# Design review: a minibinder for an ATP-binding cassette domain

The target is an ATP-binding cassette domain-containing protein from Rhodobacterales. All structures and binding changes here come from a computer model's assessment of the interface, not from experiments.

Target sequence: MSDAPLLEVRGLTKGFGPKAVLRGVDLTLAKGESLVVIGGSGTGKSVLLRCILGLDTPDSGDVLWHGRPLSGAARAQFMDRFGMLFQGGALFDSLNVWQNVAFRLTQPMGARAAREVAVERLARVGLGPEVADLYPADLSGGMLKRVALARAIAASPEVIFFDEPTTGLDPLRAARITALIRGIVSDTGASAISITHDMASAQVMADRVALLQDGRIVWTGRPAEMQAAATQVPALAAFLDPVAALAATPGH

Starting design: MDEEIERLLARYPEHTARVARELVDAVRRGGDIEEVAERAYKEIIEPEHFNYLVREIREILRRRQ

Folding the sequences together gives this model.
């Protein structure tokens, strides 16, 4: 039996001076799985994501890609096979929409073919072909995020990273983009890691949820299990009902 | 040697400074920045940050002719 995880984080630690931020994180991502990492104030979640992406060097521990340390040739392959939706959702202002979506495809296949792929990816995010020749300045905030999502999937990535995909959105827009993300990940078969503190989004996007607290994963399970698990995991209970947690705090 | 460009590059980690240097070259040639945008993406540089670099570099080079 050898279903190795697509991505694995083993005993990952990271601090900045005297502050220990990650204190031994263990995490796996299966092929085709959508994993959502939740937690409070995002310094630990963002640091974890940055360590996985190689932007910060861990103090100890490993990140494995297809069972190999994420360095050298394995890192080069990873960088060719990932997609990302950045927290800001911004596009490259100097490129038009189809160029934003397909900029990684233009060299290998030429502009005409790359544009055709971009139009197809735009359709997957609910945007018609008339959008393809517009520039970011011509788009609403909702359209910008959808184009950025089309960009994230354009090269048929093996893994997609979502950095706080609903931050700054009203609840209706957040629900719509969340449902869109879930559908795209399911349809493409890509694996996904998302970081968020938006509980409603986590419940929609995730096959599995992992709670990051005090630099460690303190719970992992399916979204359907969260309420029952909260009776045994205080950090999860506080995260699920922060209003009740605040009301119980002395000095109010 | 362009002191304004060097000051800009010095603000950033080496991986970002490398991309910014490529961007300077592309802007100087009046060339397409699309390939530089791909390199920025692979270095996990946020598009908003890339857009800022483009604006700053264009402004610096415009003031010098």
């Amino acid at each position: 039996m050898s279903d190795a995880p697509l991505l694995e984080v083993r005993g990952l630690t990271k601090g900045f001076g005297p502050k220990a931020v990650l204190r031994g994180v263990d995490l796996t991502l299966a092929k085709g799985e959508s994993l959502v990492v939740i937690g409070g104030s995002g310094t630990g979640k963002s640091v974890l994501l940055r360590c996985i992406l190689g932007l910060d060097t861990p103090d100890s521990g490993d990140v494995l890609w297809h069972g190999r340390p994420l360095s050298g040739a394995a890192r080069a392959q990873f960088m060719d096979r990932f997609g990302m939706l950045f927290q800001g959702g911004a596009l490259f202002d100097s490129l038009n929409v189809w160029q934003n979506v397909a900029f990684r495809l233009t060299q290998p296949m030429g502009a005409r073919a790359a544009r055709e792929v971009a139009v197809e990816r735009l359709a997957r995010v609910g945007l018609g072909p008339e959008v393809a020749d517009l520039y970011p300045a011509d788009l609403s905030g909702g359209m910008l995020k959808r184009v950025a999502l089309a960009r994230a999937i354009a090269a048929s990535p093996e893994v997609i990273f979502f950095d706080e995909p609903t931050t700054g959105l009203d609840p209706l827009r957040a629900a719509r983009i969340t449902a869109l993300i879930r559908g795209i990940v399911s349809d493409t078969g890509a694996s996904a890691i998302s970081i968020t503190h938006d509980m409603a989004s986590a419940q929609v996007m995730a096959d599995r949820v992992a709670l990051l607290q005090d630099g460690r994963i303190v719970w992992t399970g399916r979204p359907a299990e969260m309420q029952a698990a909260a009776t045994q995991v205080p950090a999860l209970a506080a995260f699920l009902d922060p209003v009740a947690a605040l009301a119980a705090t002395p000095g109010h | 040697m362009d002191e304004e460009i060097e000051r800009l590059l010095a603000r950033y980690p080496e991986h970002t400074a490398r991309v910014a240097r490529e961007l300077v070259d592309a802007v100087r040639r009046g060339g397409d920045i699309e390939e530089v945008a791909e390199r920025a993406y692979k270095e996990i540089i946020e598009p908003e940050h890339f857009n800022y670099l483009v604006r700053e570099i264009r402004e610096i080079l415009r003031r010098r002719q």

The 65-residue binder meets the target with helix 3, helix 4 and the loop between them. On helix 3, Y41 lies among the target's F82, F86, F103 and R104, and the binder's K42 forms a salt bridge with target D80. Loop residue I44 rests in a hydrophobic patch, while P47, F50 and N51 on helix 4 follow the target loop from A90 to D93.

Each mutant is made from the template, the best design so far, which at first is the starting design.

## The connecting loop and its flanking helices

E34R+E38Q+I44R+E48R makes binding far less likely, by the model. The binder's I44 touches target L53, L55, M79, F82, M84 and F86. Arginine there hydrogen bonds to the backbone of L53, but gives up F82, M84 and F86 and approaches the target's positive R75. Binder position 34 loses target F103 and T106, position 38 loses R104, and the hydrogen bond from binder R58 to target S94 disappears, although R48 gains one to the backbone of target Q87. Charge in a hydrophobic patch is a plausible cost, but any of the replacements could contribute.

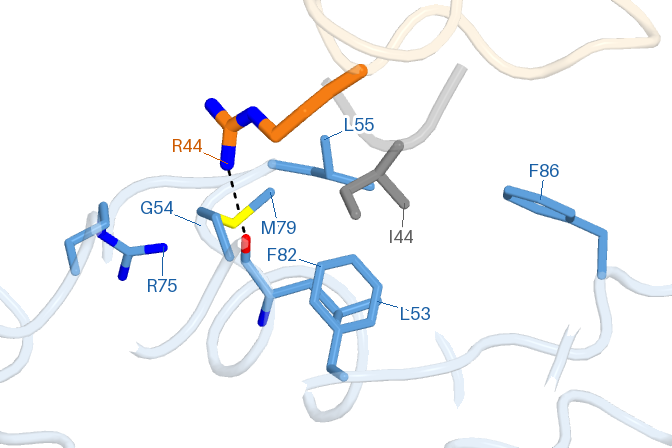
I44R, with the old side chain in gray, the new one in orange, and target residues including L53, L55, R75 and M79 in blue. Throughout, dashed lines are the polar contacts of just the one model drawn; the description keeps to bonds found in a majority of the models.

With D25R+Y41F+P47K+N51Y, the model finds the binder much less likely to bind and cannot place it reliably. Phenylalanine lacks the hydroxyl with which Y41 can bond to the backbone of target M84, while the replacements at 47 and 51 alter residues that both touch target F92. The binder's D25 has no lasting contact to lose.

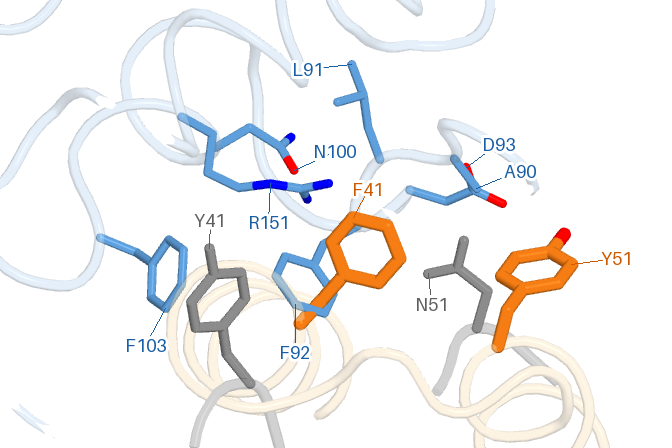
Y41F and N51Y, overlaid on the template's pose, near target L91, F92, D93 and F103.

P47Q alone is also far less likely to bind, according to the model. The template's proline fits against target F86, A90, L91 and F92, whereas the mutant has no dependable placement. A compact nonpolar ring probably suits this surface better than a longer, polar amide.

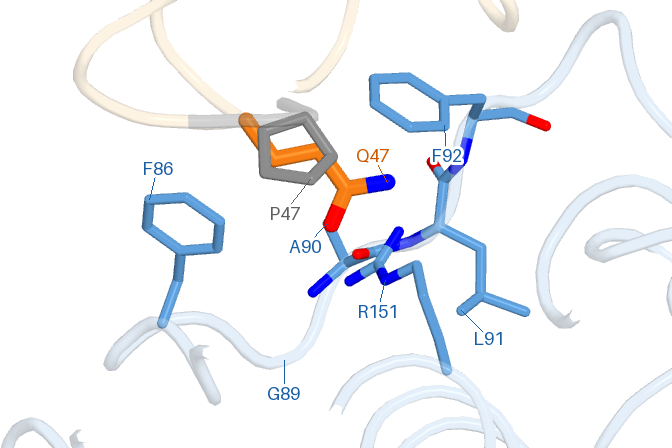
P47Q, overlaid on the template's pose, with target F86, A90, L91 and F92.

N51Y by itself sharply lowers the predicted chance of binding. Asparagine hydrogen bonds to the backbone of target L91 and D93, and to the D93 side chain as well. Tyrosine is presumably too large and differently shaped to reproduce those bonds, though the mutant's complex is too uncertain to show it.

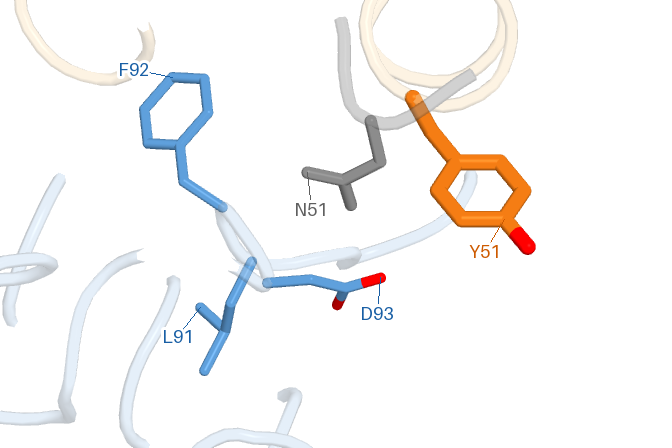
N51Y, superimposed on the template's pose, beside target L91, F92 and D93.

P47D leaves the design much less likely to bind in the model, with no settled position on the target. Aspartate would bring a charge against target F86 and F92, where shedding its water is probably costly. Losing proline may matter just as much.

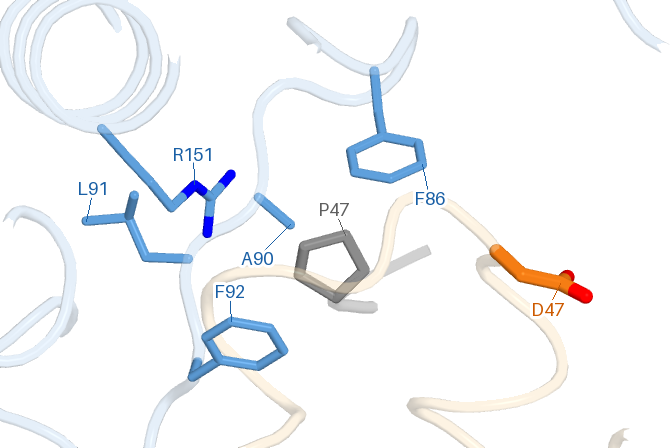
P47D, set in the template's pose, with target F86, A90, F92 and R151.

The model rates E38K+I45M+R55F+R58F far less likely to bind and gives no trustworthy complex. This mutant reverses the charge of E38, which lies against target F103 and R104, and removes the arginine that bonds to target S94. The binder's I45 and R55 only graze the target. Repulsion between the new lysine and target R104 is possible, but no replacement is isolated here.

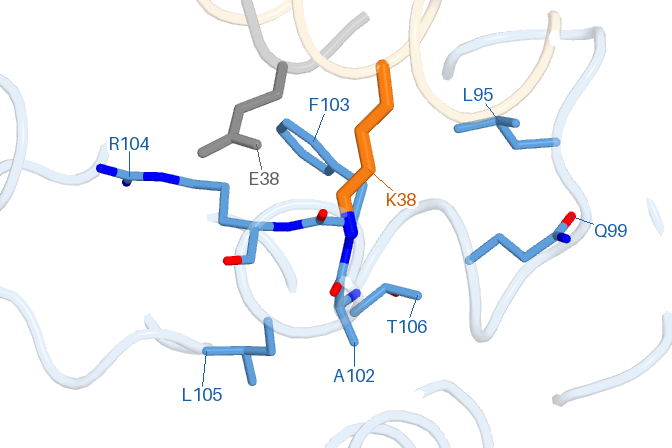
E38K, overlaid on the template's pose, near target F103, R104 and T106.

For I44E, predicted binding becomes far less likely and the binder's placement is unclear. A carboxylate replaces the hydrocarbon lying among the target's leucines, methionines and phenylalanines. Together with the earlier mutant containing I44R, this suggests that the patch disfavors charge of either sign.

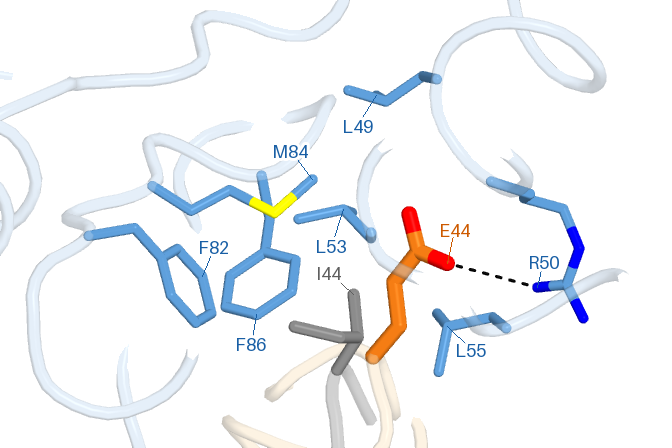
I44E with target L49, R50, L53, L55, F82, M84 and F86.

E43L is much less likely to bind, by the model, which finds no reliable arrangement for it. The original glutamate only brushes target L55, so its contacts do not explain the size of the loss.

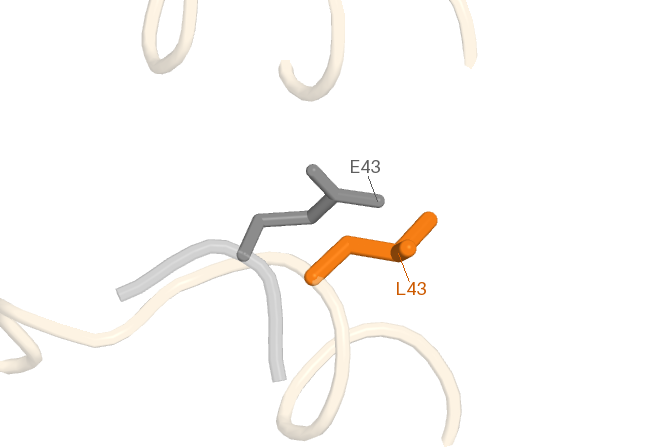
E43L, with no target residue near enough to be drawn.

## The helix faces along target F92, S94 and F103

I33E lowers the modelled likelihood of binding. Isoleucine rests against target S94, and glutamate keeps that contact while adding a hydrogen bond to it. Meanwhile the binder's R58 loses its own bond to S94. The new bond may simply displace the old one, a reminder that an added hydrogen bond need not be a net gain.

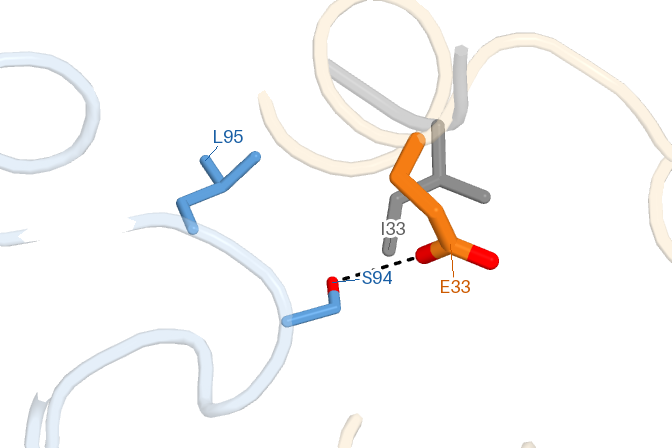
I33E beside target S94 and L95.

The model also judges E38Y less likely to bind. Tyrosine lies against target F103 and R104 just as glutamate does, and the bond from binder R58 to target S94 is again absent. A negative charge near R104 may be worth more than an aromatic ring. That would fit the mutants containing E38Q and E38K, although both carry other replacements.

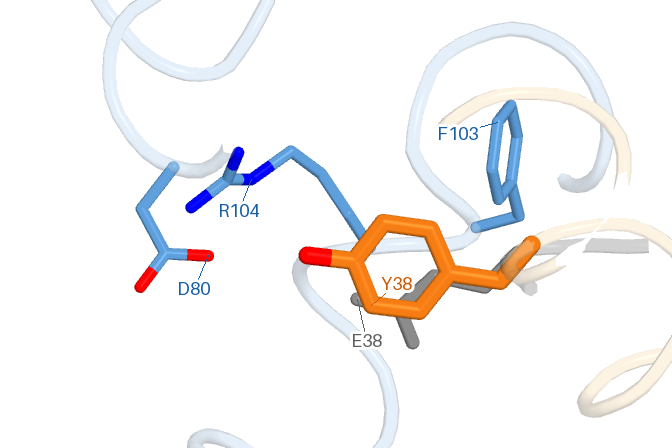
E38Y with target D80, F103 and R104.

R39E+Y41R+N51F+R64E comes out far less likely to bind, and the model cannot settle on a complex. The binder's R39 and R64 make no consistent target contact, so suspicion falls on the other positions. Y41R puts a charge among the target's phenylalanines and near its R104, and N51F removes the amide that bonds to target L91 and D93.

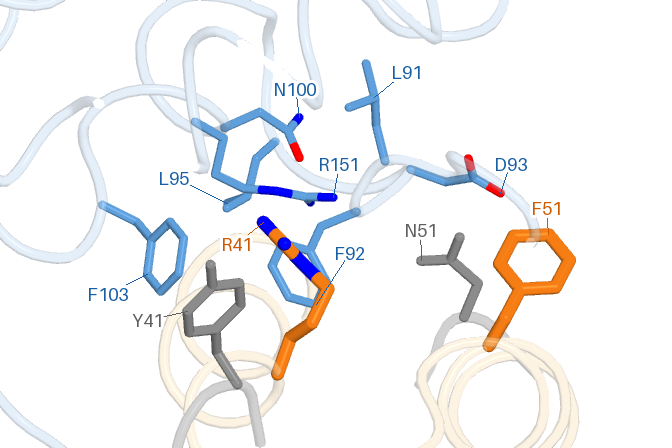
Y41R and N51F, overlaid on the template's pose, with target F92, D93, F103 and R151.

P47A greatly reduces the chance of binding in the model and leaves the placement uncertain. Alanine is small and nonpolar, so bulk and polarity cannot account for every loss at this position. Proline itself seems to matter, either through the fit of its ring against target F86 and F92 or through its restraint on the backbone where helix 4 begins.

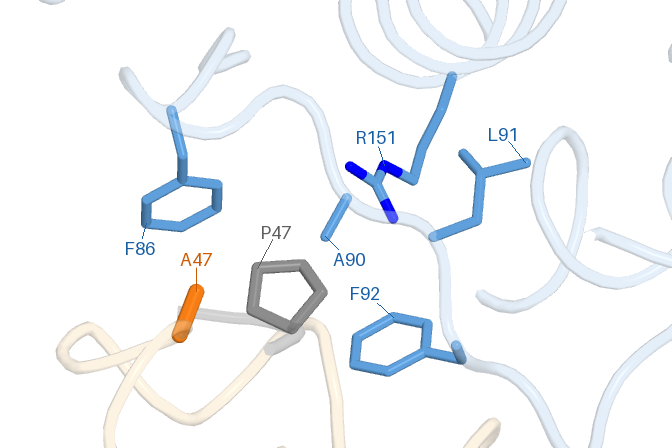
P47A, set in the template's pose, beside target F86, A90, L91 and F92.

With A37W, binding is predicted to be less likely. Alanine touches only target F92, and tryptophan reaches L95 and F103 as well. However, binder I33 loses target S94, and binder E34 loses both target L95 and its hydrogen bond to T106. The large ring appears to make its contacts at its neighbors' expense.

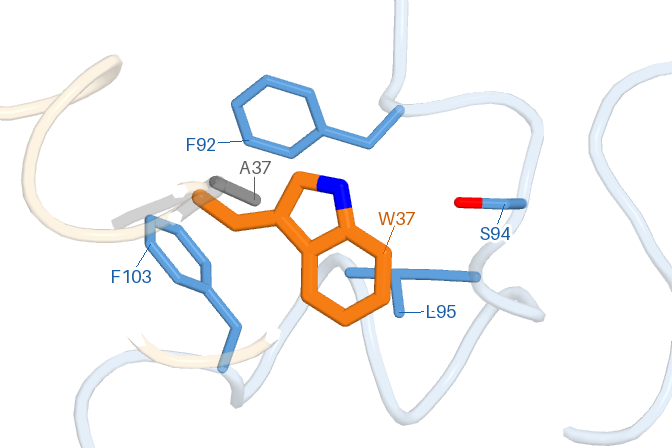
A37W among target F92, S94, L95 and F103.

E35D+E38Q+F50M+N51R is far less likely to bind by the model's estimate, and yields no dependable structure of the complex. It removes the binder's aromatic F50 from target F92, neutralizes E38 and puts a long cation in place of N51. The binder's E35 only skims target Q107. The result agrees with N51Y in suggesting a need for asparagine, but the effects cannot be separated.

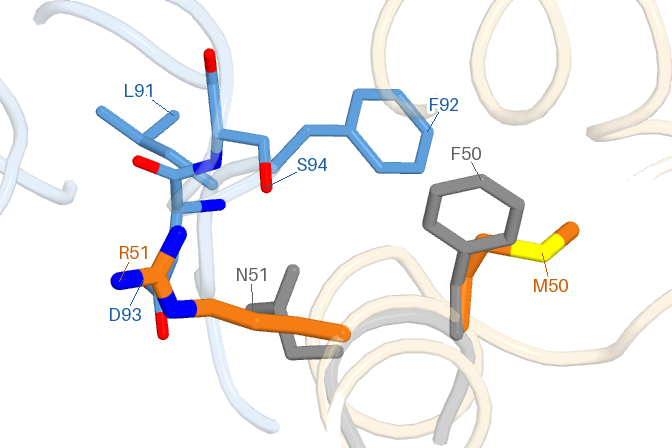
N51R and F50M, superimposed on the template's pose, along target L91, F92, D93 and S94.

## In and around the connecting loop

Y41K+I44R+E48F+R55Q makes modelled binding much less likely, with no clear docking position. Positive charges replace both Y41 and I44, which between them cover much of the target's hydrophobic surface. That probably outweighs the changes at binder E48 and R55, which have only marginal contact with target A90 and D93, respectively. The starting design remains the template.

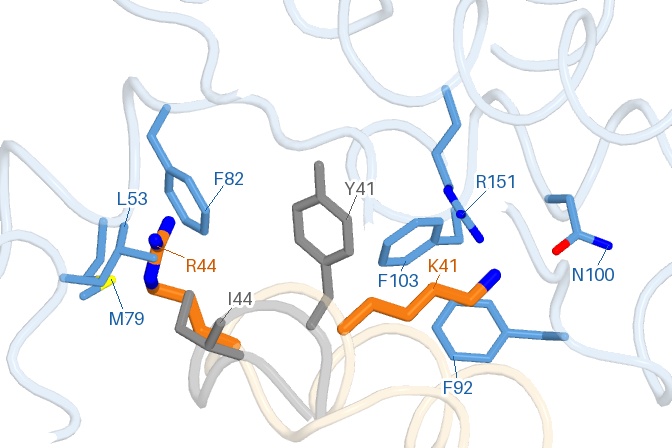
Y41K and I44R, overlaid on the template's pose, with target L53, M79, F82, F92 and F103.

H15Y+V27I+I44M+E46D makes binding more likely, by the model, and becomes the template. Methionine keeps target L53, L55 and M84, and exchanges M79, F82 and F86 for L49 and R50. The binder's Y15 also leans on target R50, whereas histidine only grazes L55. Binder D46 keeps the contact with target F86, and position 27 still has no steady partner.

Elsewhere, binder Y41 gains contact with target M84, and binder K42 with M79. The predicted gain comes despite binder E38 nearing the like-charged target D80 and binder R58 losing its bond to S94, so that bond seems dispensable. A flexible nonpolar chain at 44 and better coverage of target R50 may explain the result, but no single replacement can take the credit.

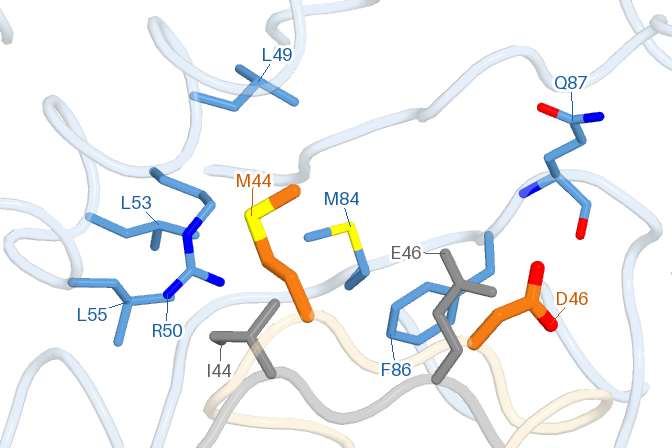
I44M and E46D with target residues including L49, R50, L53, M84 and F86.

Adding H49A to this template raises the predicted likelihood of binding, and the replacement is kept. Neither histidine nor alanine holds a contact with the target, but binder Y41 now also touches target F92. Alanine favors helices and might help seat helix 4, though direct contacts do not explain the gain.

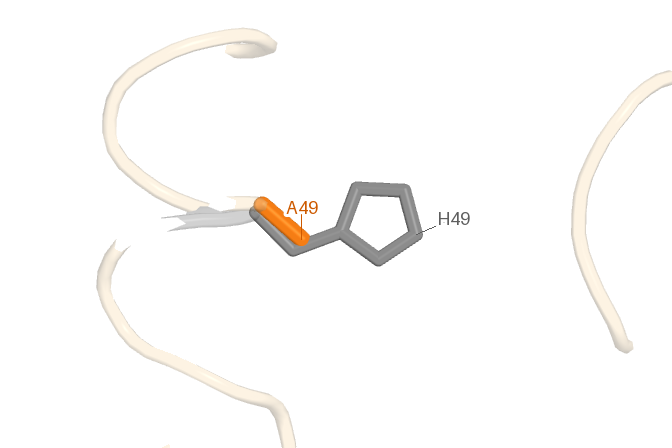
H49A, with no target residue close enough to appear.

## The whole interface

The best design carries H15Y+V27I+I44M+E46D+H49A. By the model, it is far more likely to bind than the starting design, and its interface is predicted with confidence.

Final design: MDEEIERLLARYPEYTARVARELVDAIRRGGDIEEVAERAYKEMIDPEAFNYLVREIREILRRRQ

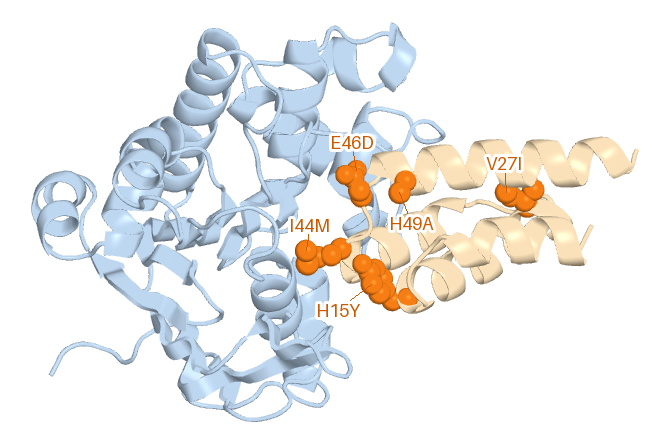
The final complex, with the target in pale blue, the binder in pale orange and the side chains that differ from the start as orange spheres.

The predictions favor a binder that covers the target's hydrophobic surface with uncharged side chains and hydrogen bonds to its exposed backbone. The binder's Y41 does both, lying among target F82, F86, F92 and F103 and bonding to M84, though it is never replaced alone. Single replacements support proline at binder position 47 and asparagine at 51, both facing the target loop around F92. Position 44 appears to need a nonpolar chain, and the favored combination has methionine there, with tyrosine at 15 beside target R50 and alanine at 49.

Around this center, the predictions favor keeping the binder's small A37, nonpolar I33, and glutamates at 38 and 43. In the final complex, binder F50 lies against target F92, while binder K42 and R55 form salt bridges with target D80 and D93, respectively. The changes to avoid, by the model, are charge at 41 or 44, bulk at 37 or 51, and the loss of proline at 47.